Student: The target is a tail assembly chaperone protein, with this sequence: MDKKLLDALAAKAEQRKADKAKAKQFEVGGQMLDFVKIGHTAQLDAYEAFIEASGNVSTSLSIAAQVIYDCCPALQEPALHAALGITDPYDTVWALMSVREVNVLGQQIFAWLELLPEDENAKAEQDPAKN

The starting design is a 94-residue minibinder: GEERLEEKREELRAKLRELMLEIKAYAEAGDKEGAKEALREFVEAIFGSGLYTTDEAIKEALELSAEILKDPDLQRKFLMYFRIYRFEYMKARQ

The two are predicted to dock like this:
């Protein structure tokens, strides 16, 4: 798994070089992974669901996990899902991240996608030292 | 026995397919509340039947949504709300 995972990540990194204008790196499971902005429809659907959740914690975390997954090609690799024994692909996020990590990264991604009010974006992007 | 169980599973699959077609039709019509209600019925049917484990139910939802919705954006949205309503369903049964 480690060797196979490393090979898959290396191949994705090379494929993504031309598209890095939209890419940003975030840490997942101790690895700095590339995140790519999801399409406009997916952004709006995630935002609408987030607003409808109205602060419900488990609903908001479920949405965050899906956005993390959808924005991160490395987590979408079928070989990774098979190695982790996962049926629901989005459980890949929960296999690699704690509830706190999902909450923090989810907010950072929403800010990065510019889906939060200006004050919320500023708060969610407060982590320059961990860059 | 097992023949009766398989008959019940076939009946369930037919119902799930009908509900997925309803979800698609409501979504295409822009009827958000209709789509959500049909999706809640989908969740109640697949988890309330006792015929599937959680993993089997998720696999069936993945396969049916891929087959019937065909639109990746619609499928992604379906799966997002499927997971949300699954949690609501399980919580209500505690």
């Amino acid at each position: 798994m480690d060797k196979k995972l490393l090979d898959a990540l290396a191949a994705k990194a090379e494929q993504r070089k031309a598209d890095k204008a939209k890419a940003k790196q975030f840490e997942v499971g101790g690895q700095m992974l590339d995140f790519v902005k999801i399409g406009h429809t997916a952004q709006l659907d995630a935002y609408e669901a987030f607003i409808e959740a109205s602060g419900n914690v488990s609903t908001s975390l479920s949405i965050a996990a899906q956005v993390i997954y959808d924005c991160c090609p490395a987590l979408q690799e079928p070989a990774l899902h098979a190695a982790l024994g996962i049926t629901d692909p989005y459980d890949t996020v929960w296999a690699l991240m704690s509830v706190r990590e999902v909450n923090v990264l989810g907010q950072q991604i929403f800010a990065w996608l510019e889906l939060l009010p200006e004050d919320e974006n500023a708060k969610a992007e407060q982590d320059p030292a961990k860059n | 026995g097992e023949e009766r169980l398989e008959e019940k599973r076939e009946e369930l699959r037919a119902k799930l397919r009908e509900l997925m077609l309803e979800i698609k039709a409501y979504a295409e019509a822009g009827d958000k509340e209709g789509a959500k209600e049909a999706l809640r019925e989908f969740v109640e049917a697949i988890f309330g039947s006792g015929l599937y484990t959680t993993d089997e139910a998720i696999k069936e939802a993945l396969e049916l949504s891929a087959e019937i919705l065909k639109d990746p954006d619609l499928q992604r949205k379906f799966l997002m709300y499927f997971r949300i309503y699954r949690f609501e369903y399980m919580k209500a049964r505690q």

Where do they meet?

Tutor: The structures, and the binding outcomes drawn from them, are computed rather than measured. The target site is mostly helical and rich in acidic residues. Binder helix 4 lies across it: Arg76, Lys77 and Arg83 form salt bridges, while Met80, Tyr81 and Ile84 provide packing. From binder helix 2, Lys32 and Lys36 reach target Glu48 and Glu52, and binder helix 3 rests against target Thr87, Asp88 and Pro89.

Student: The first step edits the binder with Lys36→His and Tyr81→Phe. Lys36 pairs with target Glu52, while Tyr81 hydrogen-bonds to that glutamate and touches target Ala49. Gain, loss, or wash?

Tutor: A predicted loss, so the starting design stays. His36 has no stable partner, and Phe81, lacking the hydroxyl, keeps only target Ala49. Binder Lys32 picks up target Glu52, but apparently cannot make up for both lost links.

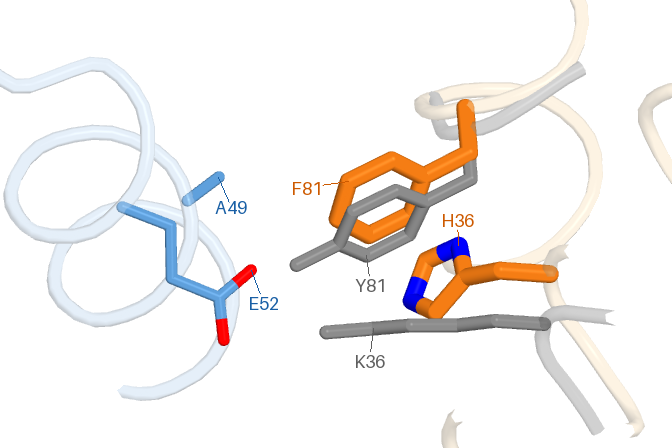
Tyr81→Phe and Lys36→His near target Ala49 and Glu52, with old side chains gray, new ones orange and target residues blue. Each close-up shows one of several predicted models, with close polar atoms joined by dashes; only those that persist from model to model count as bonds in the text.

Student: Next come Glu37→Arg, Leu62→Met and Phe87→Thr. Glu37 has no steady target contact, Leu62 touches target Pro89, and Phe87 touches target Ser58. Are these likely to strengthen binding?

Tutor: Yes, the prediction improves, making this the best design so far. Met62 still meets target Pro89, binder Thr87 only grazes target Ser58, and Arg37 finds no partner. The contacts don't explain the gain, though extra positive charge may suit this acidic site.

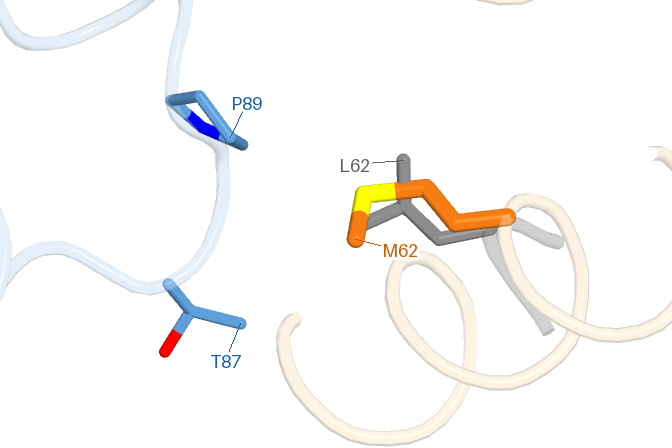
Leu62→Met beside target Thr87 and Pro89.

Student: Would Asp55→His, Leu79→His and Met80→Ser hurt that design's grip? Asp55 touches target Thr87, Leu79 brushes target Gln66, and Met80 lies against target Asp45, Ala49 and Gln66.

Tutor: Yes, predicted binding is far weaker, with no reliable placement of the binder. Serine may leave a hollow where methionine fills the interface, but the three edits cannot be separated.

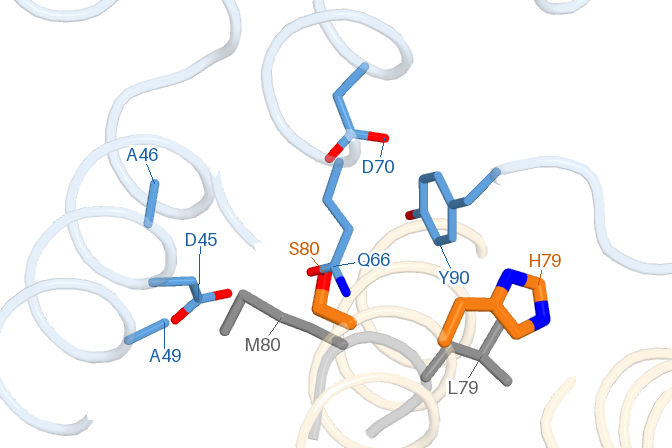
Met80→Ser and Leu79→His with target residues including Asp45, Ala49 and Gln66.

Student: Summarise the effect of Asp55→Gln with Arg86→Asn. Asp55, in helix 3, rests on target Thr87, and Arg86, in helix 4, forms a salt bridge with target Asp88.

Tutor: Reduced binding is predicted. Gln55 only skims target Thr87, and Asn86 holds no contact. A short, neutral asparagine cannot replace the salt bridge, which plausibly contributes.

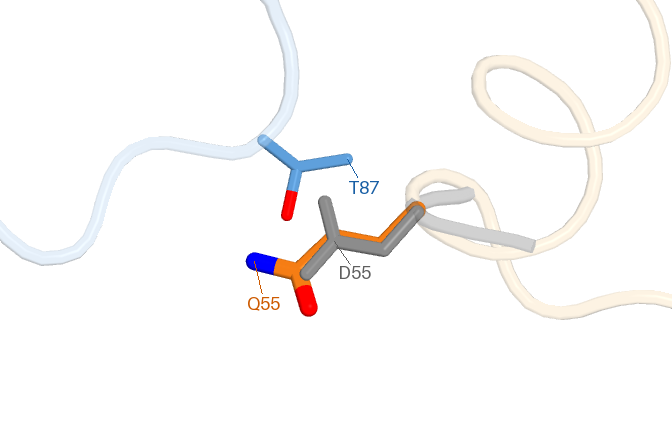
Asp55→Gln beside target Thr87.

Student: Binder Arg83 pairs with target Asp88 and leans on target Tyr90. I wonder whether Arg83→Leu makes a weaker binder.

Tutor: Yes, far weaker in the prediction, and the complex becomes uncertain. This lone edit shows that the position matters. Arginine probably fits because it offers both a charge for the aspartate and a long side chain for the aromatic ring, whereas leucine is shorter and uncharged.

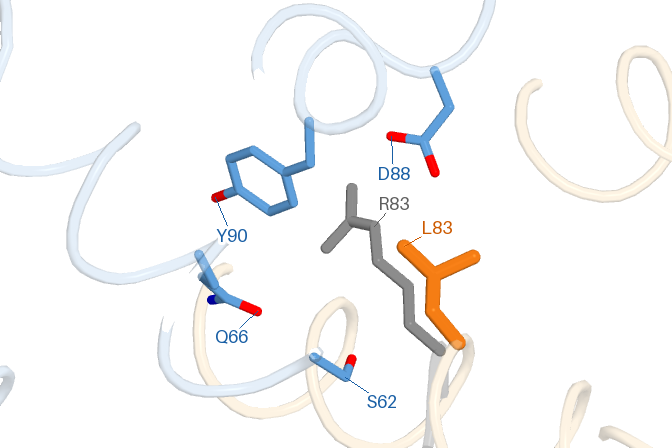
Arg83→Leu laid onto the earlier design's pose, with target Ser62, Gln66, Asp88 and Tyr90.

Student: A quick check on Arg76→Lys, where the arginine touches target Ala42 and has a backbone hydrogen bond with target Gln66: gain, loss, or wash?

Tutor: A computed loss. Lys76 keeps that bond and touches target Asp70, but gives up target Ala42. Since the charge is unchanged, arginine's reach or flat end group seems to matter.

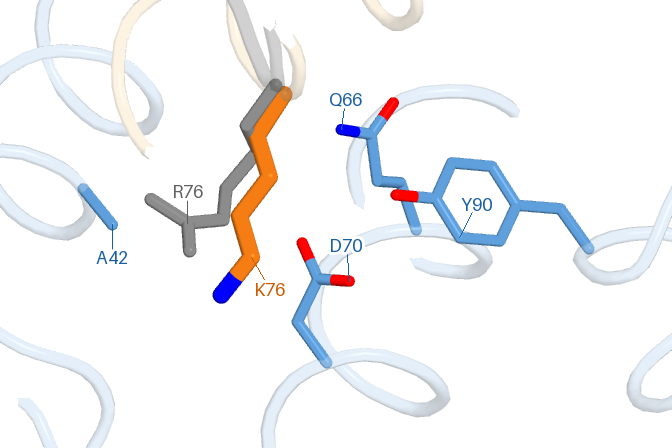
Arg76→Lys among target Ala42, Gln66, Asp70 and Tyr90.

Student: Val43, in binder helix 2, makes no lasting contact with the target. Is Val43→Phe likely to strengthen binding?

Tutor: Yes, by prediction, and it joins the best design so far. Phe43 also stays off the target. Elsewhere, Arg83 gains contact with target Gln66 and Arg86 a salt bridge to target Asp91, while Met62 loses target Pro89 and Arg76 its bond with target Gln66. The larger ring may alter how the binder's helices sit together.

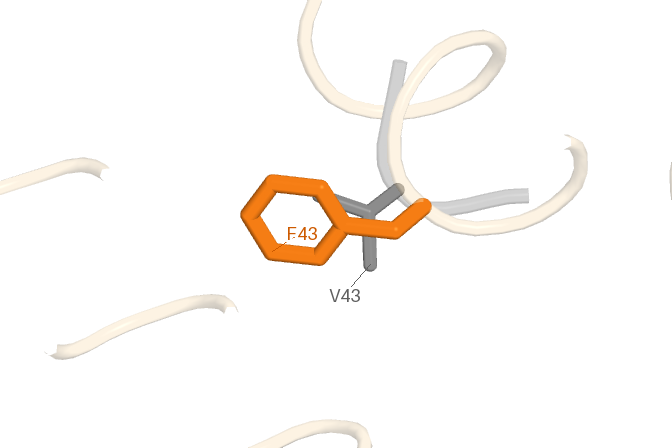
Val43→Phe, with no target residue close enough to draw.

Student: Would Glu11→Arg in helix 1 and Leu51→Val in a loop hurt the grip? Neither original residue engages the target.

Tutor: No, predicted binding holds about steady, and the edits are not kept. Neither replacement engages the target either, which probably explains why so little changes.

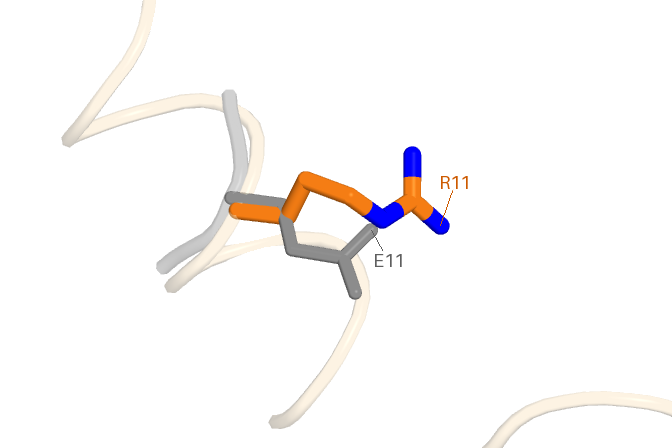
Glu11→Arg, with no target residue nearby.

Student: Summarise what Leu51→Val, Tyr52→Phe and Thr87→Phe do together. The two loop residues lack target partners, and binder Thr87 rests on target Ser58.

Tutor: Computed binding is essentially unaltered, so the best design so far stands. Phe87 touches target Ser58, Ser62 and Trp94, and binder Ile58 regains target Thr87. A broader contact surface is not necessarily a better one.

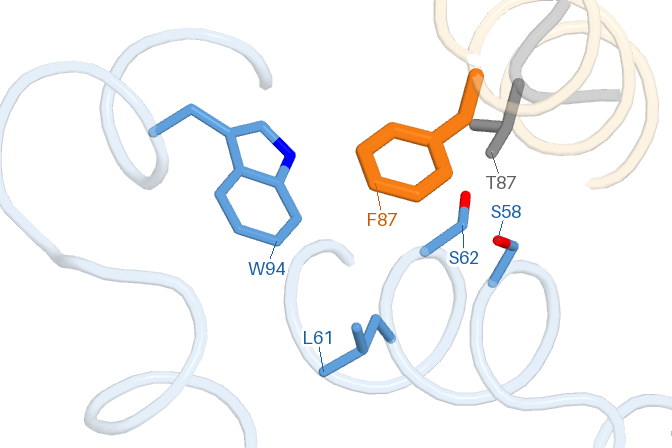
Binder Thr87→Phe near target Ser58, Leu61, Ser62 and Trp94.

Student: Can you tell me whether Glu11→Arg with Phe47→Tyr, in helix 2, makes a weaker binder? Neither position has a steady target contact.

Tutor: Not weaker, just about equivalent in the prediction, and neither edit is kept. Both new side chains stay off the target. Binder Met62 regains target Pro89 and binder Lys91 hydrogen-bonds to target Ser58, without evident benefit.

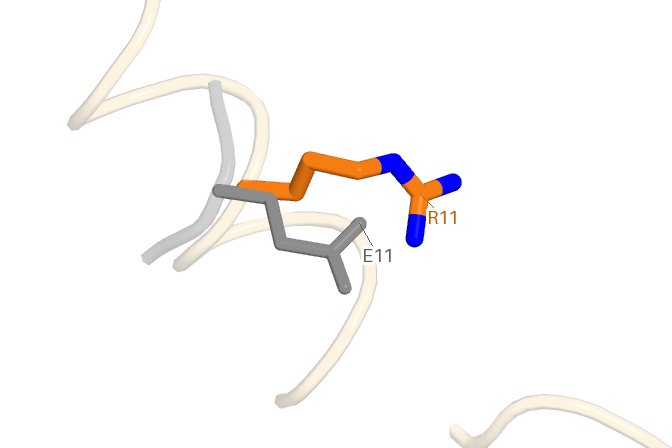
Glu11→Arg, with no target residue within drawing range.

Student: And Glu11→Arg alone, at that same position away from the target: gain, loss, or wash?

Tutor: A predicted wash, so Glu11 stays. Arg11 finds no target partner, suggesting that positive charge does not help just anywhere on the binder.

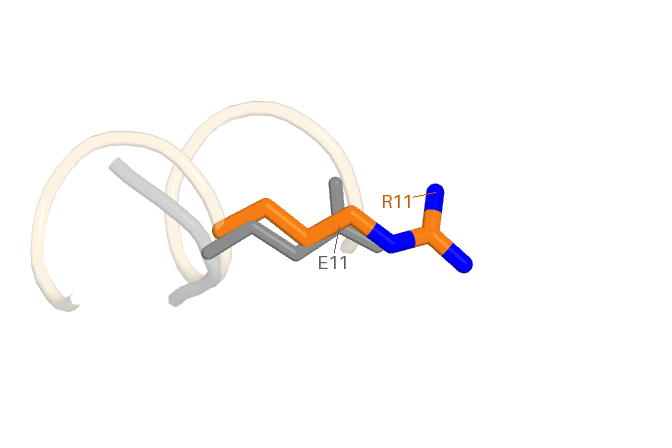
Glu11→Arg, with no target residue in view.

Student: Is Arg76→Lys with Arg83→Tyr likely to strengthen binding? Arg76 now touches target Ala42, while Arg83 touches target Gln66 and Tyr90 and pairs with target Asp88.

Tutor: No, it is expected to weaken it greatly, and no dependable complex emerges. Lys76 is unfavorable alone in an earlier step, and tyrosine cannot supply the salt bridge at 83, so both may contribute.

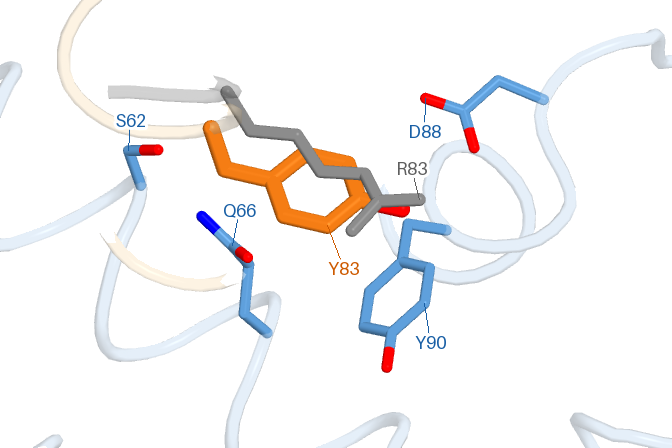
Arg83→Tyr laid onto the earlier design's pose, with target Ser62, Gln66, Asp88 and Tyr90.

Student: Would Lys32→Arg, Arg76→Glu and Met80→Glu hurt the grip? Lys32 pairs with target Glu48, Arg76 meets target Ala42, and Met80 covers target Asp45, Ala49 and Gln66, with a backbone hydrogen bond to the glutamine.

Tutor: Yes, modelled binding falls sharply, and the binder's position is unresolved. Two new carboxylates near target Asp45 and Asp70 probably cause repulsion, though no edit is isolated.

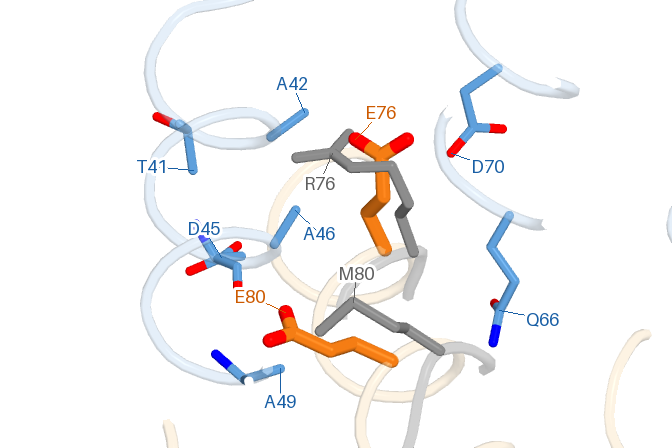
Met80→Glu and Arg76→Glu laid onto the earlier design's pose, near target Ala42, Asp45, Gln66 and Asp70.

Student: Summarise the consequence of Asp55→Leu, Arg76→Glu and Arg86→Glu. Asp55 hydrogen-bonds to target Thr87, Arg76 touches target Ala42, and Arg86 bridges target Asp88 and Asp91.

Tutor: Greatly reduced predicted binding, with no trustworthy arrangement of the pair. The likely trouble is that both charge reversals put acid near acid, while leucine's side chain cannot hydrogen-bond.

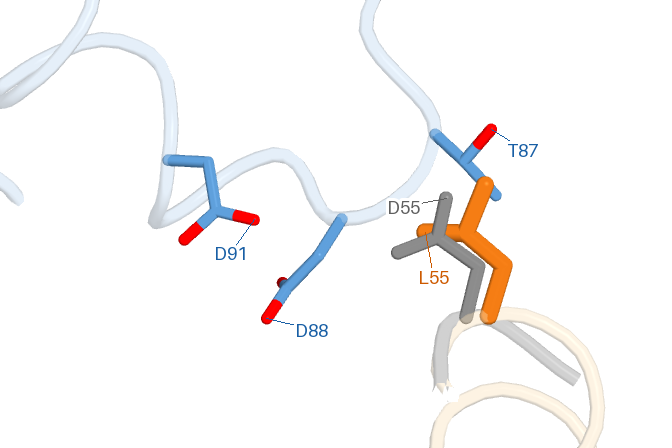
Asp55→Leu laid onto the earlier design's pose, with target Thr87, Asp88 and Asp91.

Student: I wonder whether Glu11→Arg with Gly48→Ala, in helix 2, makes a weaker binder. Neither original residue holds on to the target.

Tutor: It is predicted to be stronger, in fact, and both edits enter the best design so far. Neither new residue has a steady target contact, but Met62 regains target Pro89. Since Glu11→Arg alone is neutral, Ala48 is the likelier cause, perhaps because alanine steadies a helix better than glycine.

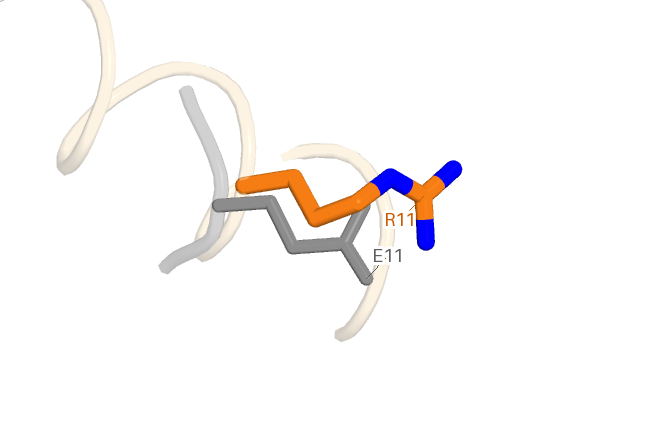
Glu11→Arg, with no target residue near enough to show.

Student: Lys59, in binder helix 3, only brushes target Thr87. Is Lys59→Ile a gain, loss, or wash?

Tutor: A large predicted loss, leaving no convincing bound position. So light a contact doesn't explain it. Lysine might provide longer-range attraction to the acidic site, or the branched isoleucine might disturb the helix.

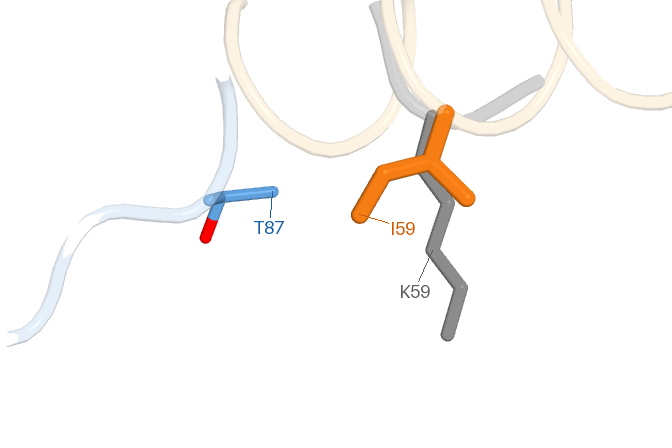
Lys59→Ile laid onto the earlier design's pose, beside target Thr87.

Student: Are Asp55→Ser and Lys91→Arg likely to strengthen binding? Asp55 sits against target Thr87, and Lys91, in helix 4, grazes target Ser58.

Tutor: No, they are predicted to weaken it. Yet Ser55 keeps its contact, Arg91 hydrogen-bonds to target Ser58, and binder Ile84 gains target Thr59, so the contacts don't account for the decline.

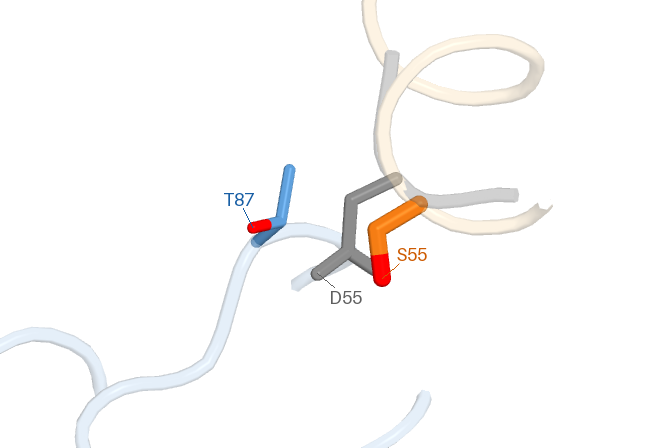
Asp55→Ser beside target Thr87.

Student: Would Ile58→Tyr, Leu79→Asn and Arg83→Phe hurt the grip? Ile58 touches target Asp88, Leu79 skims target Gln66, and Arg83 engages target Gln66, Asp88 and Tyr90.

Tutor: Yes, severely in the prediction, which cannot place the binder with confidence. Losing the salt bridge to target Asp88 would fit the other replacements of Arg83, although the accompanying edits may also hurt.

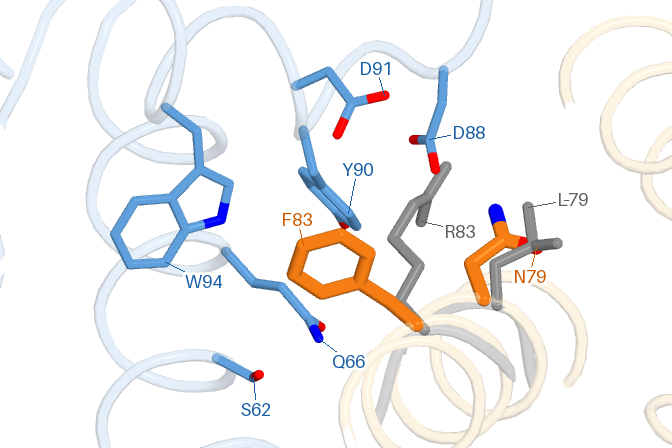
Arg83→Phe and Leu79→Asn with target residues including Gln66, Asp88 and Tyr90.

Student: Summarise the effect of Arg76→Leu with Met80→His. Arg76 touches target Ala42 and now pairs with target Asp45, while Met80 still covers target Asp45, Ala49 and Gln66.

Tutor: Much reduced binding is expected, and the bound arrangement is unclear. Leucine removes a charge, and histidine's rigid, polar ring may fit poorly where methionine can flex. Their separate effects are unknown.

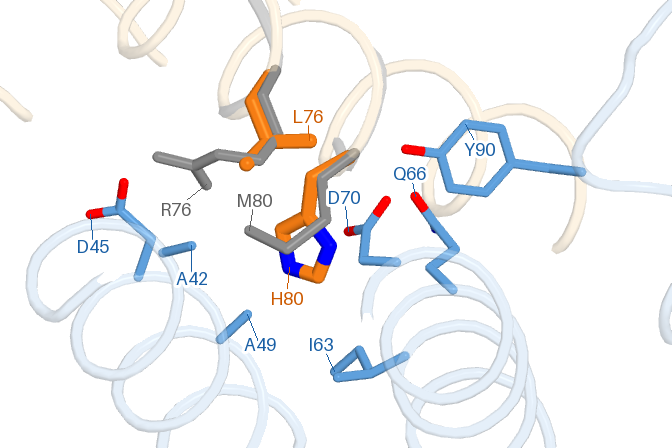
Met80→His and Arg76→Leu laid onto the earlier design's pose, near target Ala42, Asp45, Ala49 and Gln66.

Student: Which design comes out best overall?

Tutor: The one carrying Glu11→Arg, Glu37→Arg, Val43→Phe, Gly48→Ala, Leu62→Met and Phe87→Thr. It is predicted to bind far better than the start, with a confidently modelled interface. Its sequence is: GEERLEEKRERLRAKLRELMLEIKAYAEAGDKEGAKRALREFFEAIFASGLYTTDEAIKEAMELSAEILKDPDLQRKFLMYFRIYRTEYMKARQ

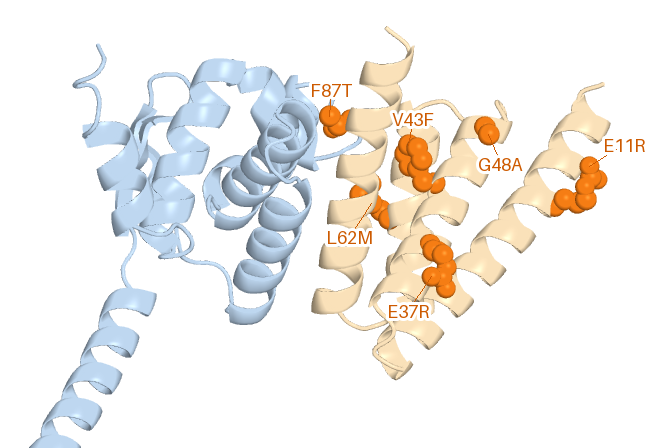
The whole final complex, with the target pale blue, the binder pale orange and side chains that differ from the start as orange spheres.

Student: So what does this target want from a binder?

Tutor: The predictions favor positive side chains placed against its acidic residues, chiefly from binder helix 4. Arg83 pairs with target Asp88, Arg86 with target Asp88 and Asp91, Arg76 with target Asp45, and Lys77 with target Asp45 and Glu48. Binder Lys32 and Lys36 extend that network. Single edits support arginine at 76 and 83, and lysine at 59 despite its slight contact.

Between the charges, the favored binder has flexible, hydrophobic Met80, Ile84 against target Ile63, and Tyr81 hydrogen-bonding to target Glu52. Binder Asp55, Ile58 and Met62 line target residues 87 to 89, and binder Thr87 hydrogen-bonds to target Ser62, though phenylalanine seems tolerated there. Support for these comes only from contacts or combined edits. Away from the interface, Phe43 and probably Ala48 help, perhaps by shaping the binder itself.

The predictions argue against acidic residues at binder positions 76, 80 and 86, uncharged replacements for Arg83, and isoleucine at 59. They also urge caution with Met80 and Asp55, since every combination that replaces either fares worse.